# Shaping a minibinder against a MarR family regulator

The target, a DNA-binding MarR family transcriptional regulator from Bacillota: MSKERTIELINESMLTLMEFTRKNRGPIKGFRSRDLSILVYILMQEKKEPVTMSHLAQNLRVTPAAASQIISGYEKNGWVKRIRSNEDRRTVTIQVTDTIREKILSKWKEHQEALSCFLDELGEEDCENLYRILNKIIDFSRKNHVVDPIE

The starting 93-residue minibinder: SSLAEFGSLLSDWWNNDDADDDDLEEIRSLMKKNPNDPEFQEFLLKFLTSFADALTPALPYPDGDDEDSDLAALFAVVNFEDTFEELIEELKS

The two are predicted to dock like this:
């Protein structure tokens, strides 16, 4: 297969992936992607241990004061709540509210269904090849520093 | 520039809930015009890498079922959307 034909196939595949991404983008209307990323991070950490302002600030790579301002906005919107520890009154933890947790998990179910339908159409052999190819792309990119995975 | 025009079309298409096949065909036409442009190829590789990072945790191979994997996969998908928006904005500058 010629190099020109190969580039054409890759470009068409990329358009298909962009279209798939667009159809499944923005799990909750009214949230910016960064805000949703922060909320999901809090949800993930809640399952392991209480989320403190210091933990959040470190993850976001901002000062605790800046993190506090972000959380104050989320609290005003009803997205998170602050909880003071009875054991240590200086320790404040952050939780996502039940309402927002349910919205996020419901949207995730929609994403999972879309992916499952796509994988069913591909069939088992093509899914295995896709997984193998995706890992090769990731390995190449990490070895050559193509994308900065963590800033 | 041609790359900035591509970025603007992507941005409009990405943010327009009513976008259709005609909008996608315009993007396709720009991609065919300069398929070997190094800046365009760099954008595509960054997109593909970010997409692979987001999709791989959602696939069930080879680790099987892990109860915490759903949140990790969701986090990867959400981070990808943020990363893609940043890549598009870089094209427009």

The site on the target was mostly helical. It offered nonpolar side chains such as Met14, Leu17, Met18, Leu36, Trp108 and Ile138, charged ones such as Arg22, Lys47 and Arg142, and a loop from Arg25 to Ile28. All structures were computed, and every verdict on binding came from a prediction of interface quality, not a measurement.

Each design was compared with its parent, the best design up to that point. Edited residues always belong to the binder, and the residues they touch to the target.

## 1. Leu74Ile

Leu74, in binder helix 4, lay against target Val40 and Trp108. Changing it to isoleucine brought a predicted gain, and this design became the parent. Ile74 kept both partners and added Leu36. Branching closer to the backbone probably fitted this nonpolar pocket better at no cost in size.

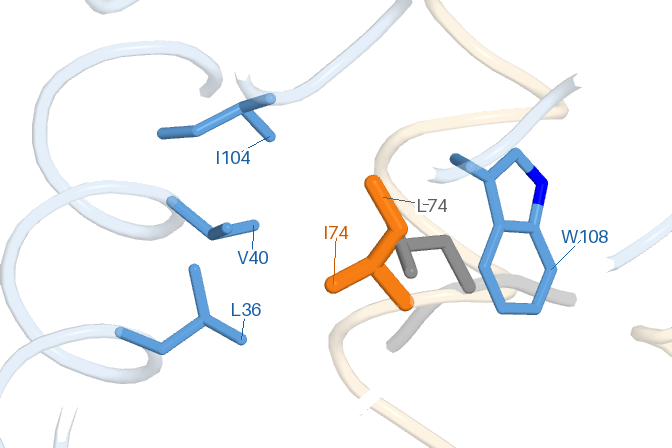
Leu74Ile, with the old side chain in gray, the new in orange, and target Leu36, Val40, Ile104 and Trp108 in blue. Only one of the repeated predictions is pictured each time, with dashes for its possible hydrogen bonds; the discussion ignores those that don't recur across predictions.

## 2. Asp18Glu, Arg28Trp, Glu67Gln

Loop residue Asp18 grazed target Arg22, while Arg28 in helix 2 paired with Glu12 and touched Leu15. Glu67 in helix 4 formed salt bridges with Lys47 and Arg101. The design was predicted to bind worse and was dropped.

Trp28 spread over target Met14, Leu15 and Met18, but neither Glu18 nor Gln67 held a partner. The added nonpolar contact may not have repaid the lost salt bridges.

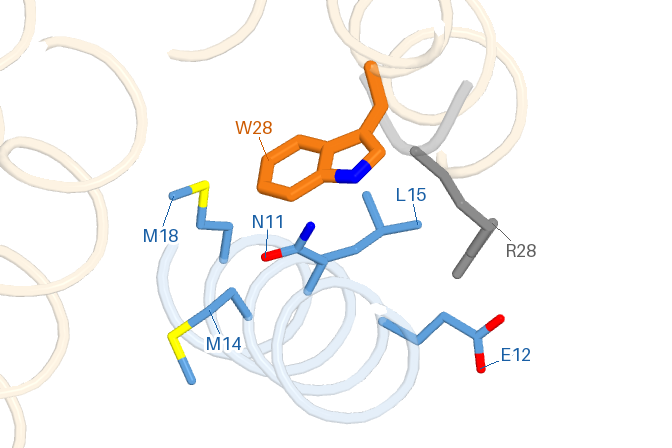
Arg28Trp beside target Glu12, Met14, Leu15 and Met18.

## 3. Phe43Leu, Ile74Val, Val78Ser

Phe43 in helix 3 touched target Met18. In helix 4, Ile74 met Leu36, Val40 and Trp108, and Val78 met Ser33, Leu36 and Ser37. A predicted loss left the parent in place.

Leu43 fell short of Met18, although Val74 gained neighbors and Ser78 hydrogen-bonded to Ser37. All three side chains had shrunk, so reduced nonpolar burial was a plausible cause.

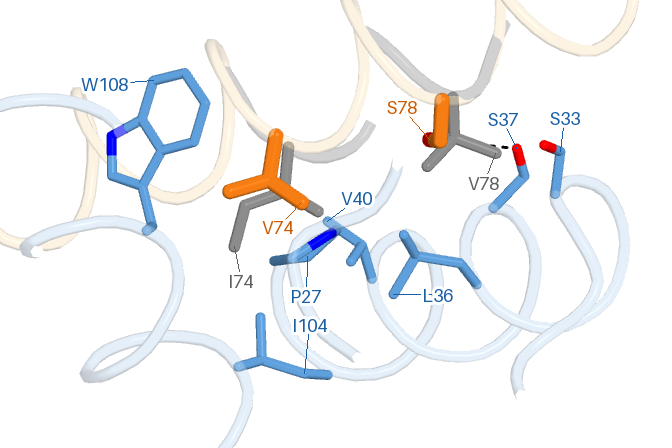
Ile74Val and Val78Ser among target Pro27, Leu36, Ser37, Val40 and Trp108.

## 4. Phe47Leu, Glu67Gln, Glu81Ser

Phe47 in helix 3 covered target Met14, Leu17 and Met18, and Glu67 paired with Lys47 and Arg101. Glu81 in helix 4 lay along Arg25, hydrogen-bonding to Ser33 and the Gly26 backbone. The predicted loss was large, and the edits were discarded.

Leu47 missed Leu17, Gln67 formed no salt bridges, and Ser81 lost the hydrogen bonds. Any of these separate losses could have contributed.

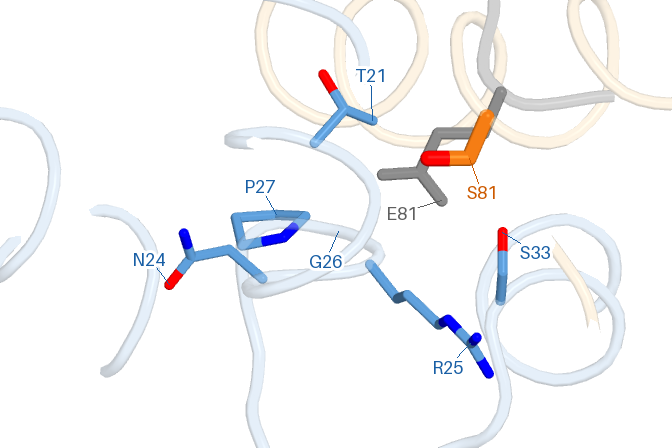
Glu81Ser near target Thr21, Arg25, Gly26 and Ser33.

## 5. Leu24Thr, Val78Leu

Leu24 in helix 2 touched target Glu19, and Val78 rested against Ser33, Leu36 and Ser37. This design was predicted to bind better, and both edits were carried forward.

Thr24 met target Leu15 instead, and binder Ile27 joined it there. Leu78 reached Pro27 while keeping Leu36 and Ser37. Nonpolar contact seemed to improve in both regions, though neither edit was tested alone.

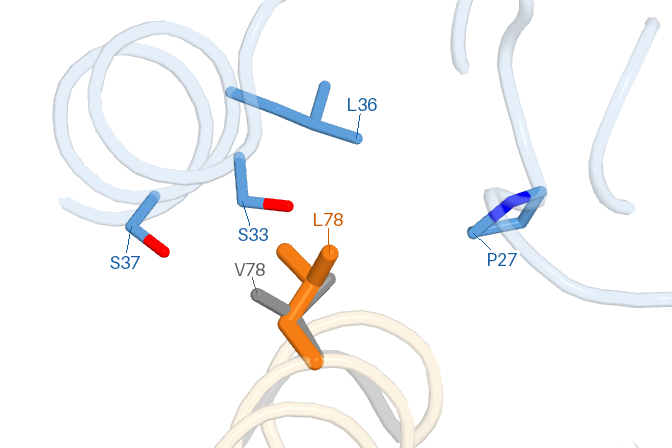
Val78Leu with target Pro27, Ser33, Leu36 and Ser37.

## 6. Glu67Gln, Glu81Gln

Glu67 bridged target Lys47 and Arg101, and Glu81 contacted Arg25 and the Gly26 backbone. With both acids turned into amides, the design was predicted to bind far worse, so the parent stayed.

Gln81 preserved its contacts, whereas Gln67 lost its salt bridges and retained only Leu105. Because glutamine nearly matches glutamate in shape, the result pointed to charge, most visibly at position 67, although charge near Arg25 may also have mattered.

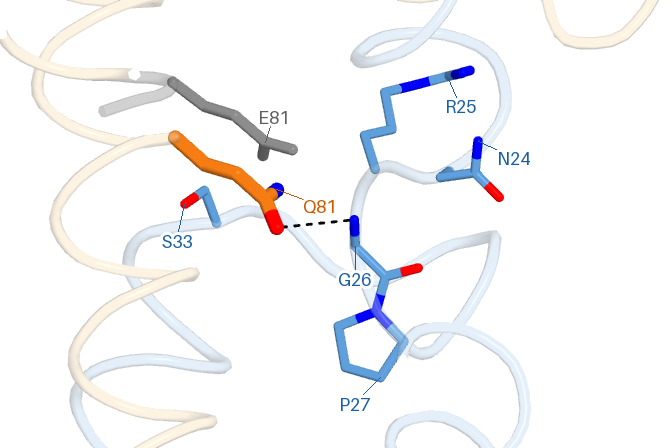
Glu81Gln beside target Arg25, Gly26 and Pro27.

## 7. Leu48Met

Leu48 in helix 3 sat against target Met14 and Ile137. Methionine left predicted binding about the same and was not kept. It touched the same residues, suggesting that either nonpolar shape could fill this space.

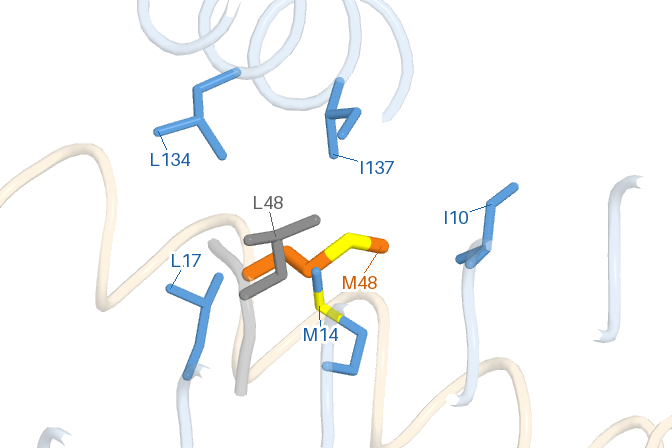
Leu48Met among target Met14, Leu17, Leu134 and Ile137.

## 8. Leu44Thr, Lys46Tyr

In helix 3, Leu44 touched target Asn11 and Met14, while Lys46 had no lasting partner. A large predicted loss followed, and neither edit was retained.

Thr44 held only Met14, and Tyr46 found no partner. Nearby, binder Phe43 left Met18, and binder Gln41 and Thr49 lost hydrogen bonds to Asn11 and Ser141. The helix may have seated less well, perhaps because threonine is smaller, more polar and less suited to helices than leucine.

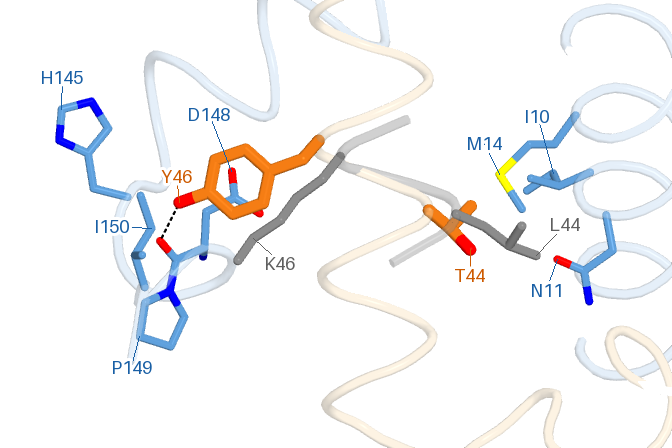
Leu44Thr and Lys46Tyr with target Asn11, Met14, His145 and Asp148.

## 9. Asp53Lys

Asp53 in helix 3 touched target Ile138 and formed a salt bridge with Arg142. Reversing its charge made little predicted difference, and the parent was retained. Lys53 stayed against Ile138 and paired with Asp148, so one salt bridge apparently substituted for another.

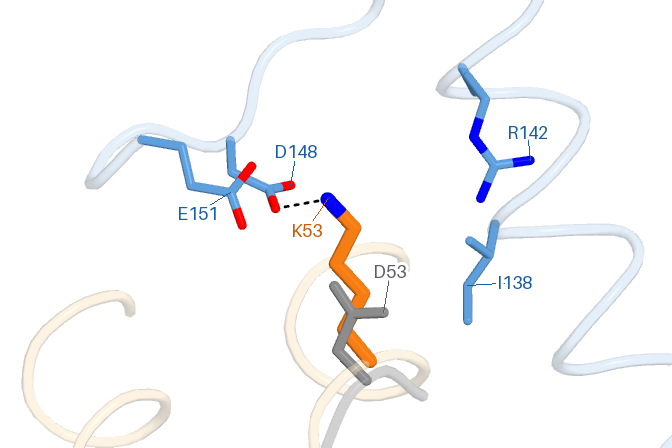
Asp53Lys near target Ile138, Arg142 and Asp148.

## 10. Phe43Tyr, Asp65Ser

Phe43 contacted target Met18, and loop residue Asp65 brushed Gln112. The design was predicted to bind much worse and was set aside.

Ser65 remained peripheral, but both Tyr43 and binder Met31 lost Met18. The added hydroxyl may have been hard to accommodate in this nonpolar cluster, though the removed negative charge could also have contributed.

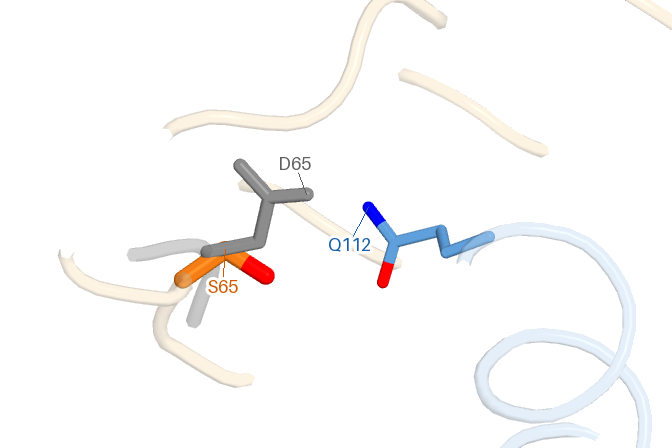
Asp65Ser beside target Gln112.

## 11. Pro35Ile, Thr56Ile, Phe75Lys

Pro35 in helix 2 made a backbone hydrogen bond to target Asn11, Thr56 in helix 3 grazed Tyr131, and Phe75 in helix 4 lay against Val40 and Met44. Together the edits gave a predicted gain and defined the new parent.

Ile35 rested against Ile7 and Asn11, and Ile56 settled onto Tyr131, while Lys75 only skimmed Met44. The isoleucines' new nonpolar contacts may have outweighed the loss of the ring, but no edit's share was isolated.

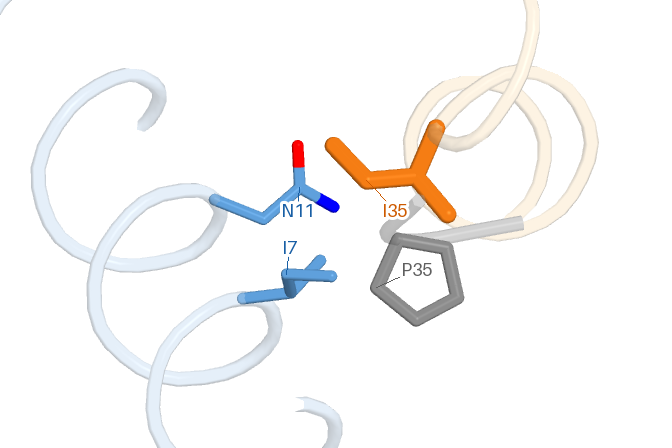
Pro35Ile with target Ile7 and Asn11.

## 12. Pro62Val, Glu81Lys

Loop residue Pro62 had no regular partner, while Glu81 contacted target Arg25 and the Gly26 backbone. The outcome was a predicted loss, and the parent stood.

Val62 reached Ser116, and Lys81 hydrogen-bonded to Ser33 and the Arg25 backbone. Despite those bonds, placing a positive charge beside an arginine was probably unfavorable.

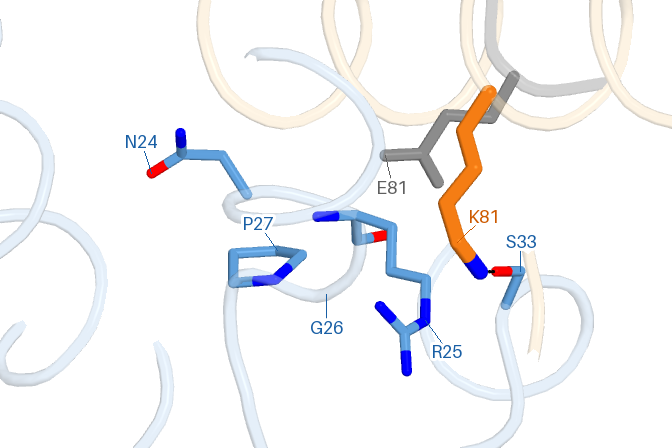
Glu81Lys near target Arg25, Gly26 and Ser33.

## 13. Phe47Arg, Pro57Ile, Tyr61Leu

Phe47 covered target Met14, Leu17 and Met18, whereas Pro57 in helix 3 and Tyr61 in the following loop made no consistent contact. Predicted to bind worse, this design was not pursued.

Ile57 and Leu61 stayed clear of the target. Arg47 hydrogen-bonded to Thr21 but gave up Leu17 and Met18, likely a poor trade on so nonpolar a surface.

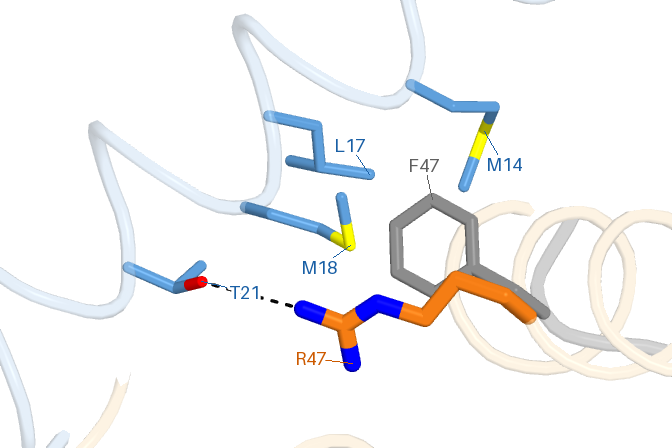
Phe47Arg with target Met14, Leu17, Met18 and Thr21.

## 14. Ala52Ser, Ala58Ile, Pro62Val

In helix 3, Ala52 touched target Leu134 and Ile138, and Ala58 touched Trp108. Pro62 lacked a partner. Predicted binding was essentially unchanged, so the edits were left behind.

Ser52 and Ile58 kept the old contacts, and Val62 met Leu115, Ser116 and Leu119. Any benefit may have been offset by setting a hydroxyl among nonpolar residues. The tolerance of Val62 here also made Lys81 the likelier cause of the loss in design 12.

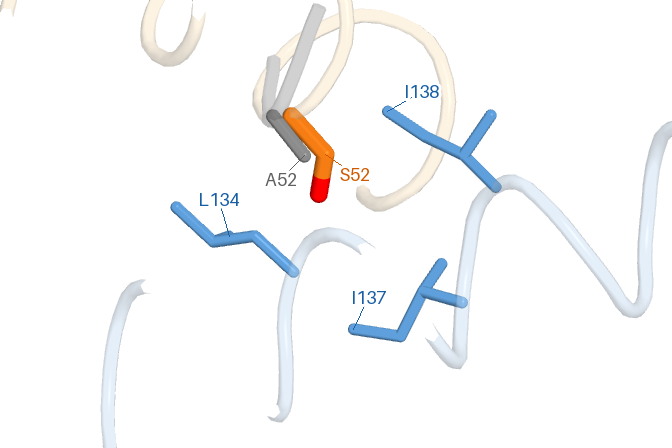
Ala52Ser against target Leu134, Ile137 and Ile138.

## 15. Asp17Pro, Leu45Val

Loop residue Asp17 paired with target Arg25, and Leu45 in helix 3 lightly touched Ile137, Ser141 and His145. The design showed neither a predicted gain nor a loss, and the parent remained.

Pro17 gave up the salt bridge, but binder Asn15 hydrogen-bonded to Arg25 and Val45 reached Val146. These changes may have balanced out.

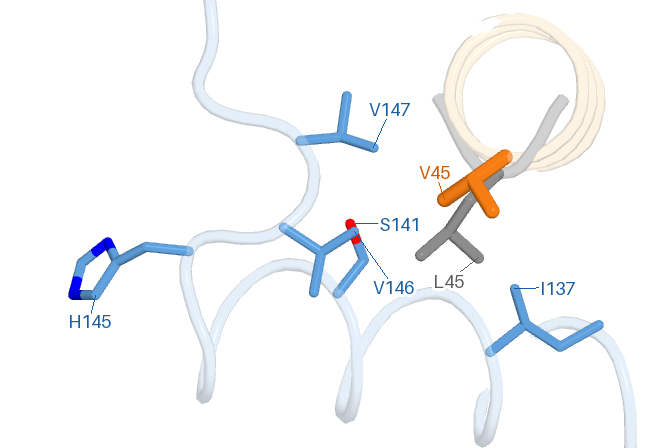
Leu45Val near target Ile137, Ser141, His145 and Val146.

## 16. Phe47Ala, Ala58Leu, Phe80Tyr

Phe47 lay across target Met14, Leu17 and Met18, Ala58 met Trp108, and Phe80 in helix 4 touched Thr21. These edits produced a predicted loss and were not adopted.

Leu58 added Leu115 and Tyr80 kept Thr21, but Ala47 reached only Met14. Like leucine and arginine before it, alanine left Leu17 without this partner, suggesting that the ring's breadth mattered.

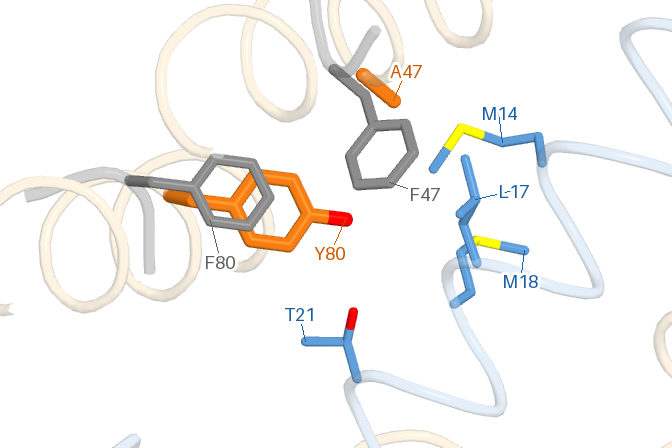
Phe47Ala and Phe80Tyr with target Met14, Leu17, Met18 and Thr21.

## The resulting binder

Design 11 was the best overall, carrying Leu24Thr, Pro35Ile, Thr56Ile, Leu74Ile, Phe75Lys and Val78Leu. It had a confidently modelled interface and was predicted to bind far better than the starting design.

Its sequence: SSLAEFGSLLSDWWNNDDADDDDTEEIRSLMKKNINDPEFQEFLLKFLTSFADALIPALPYPDGDDEDSDLAAIKAVLNFEDTFEELIEELKS

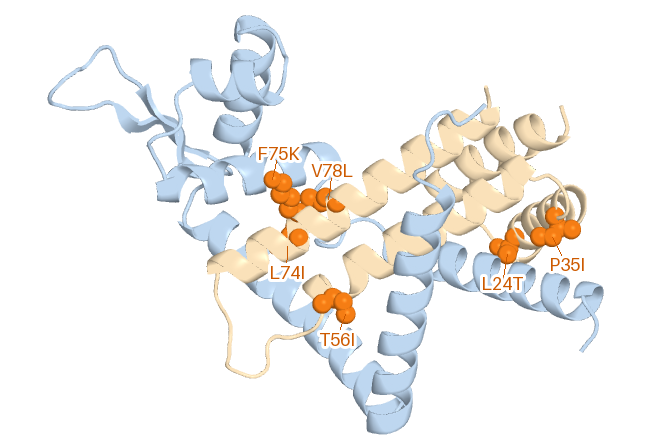
The final complex, with the target in pale blue, the binder in pale orange and side chains that differ from the start as orange spheres.

## What this target wants

The predictions favored broad nonpolar cover of target Met14, Leu17 and Met18, supplied by binder Phe43, Leu44 and Phe47, with leucine or methionine at 48. Binder Trp13 and Trp14, never edited, extended this surface toward target Arg22.

Against target Pro27, Leu36 and Trp108, they favored branched nonpolar side chains: isoleucine at binder position 74 and leucine at 78. Isoleucines at 35 and 56, facing target Ile7 and Tyr131, also belonged to a predicted gain. Only Ile74's benefit was shown in isolation.

Charge appeared to matter selectively. The predictions favored binder Glu67 beside target Lys47 and Arg101, and binder Glu81 beside target Arg25, while position 53 accepted either sign.

The changes to avoid, each tested only alongside other edits, were neutralizing either glutamate, reversing the charge at 81, and putting smaller or more polar side chains at 43, 44 or 47. New hydrogen bonds did not rescue predicted binding in designs that gave up this nonpolar cover.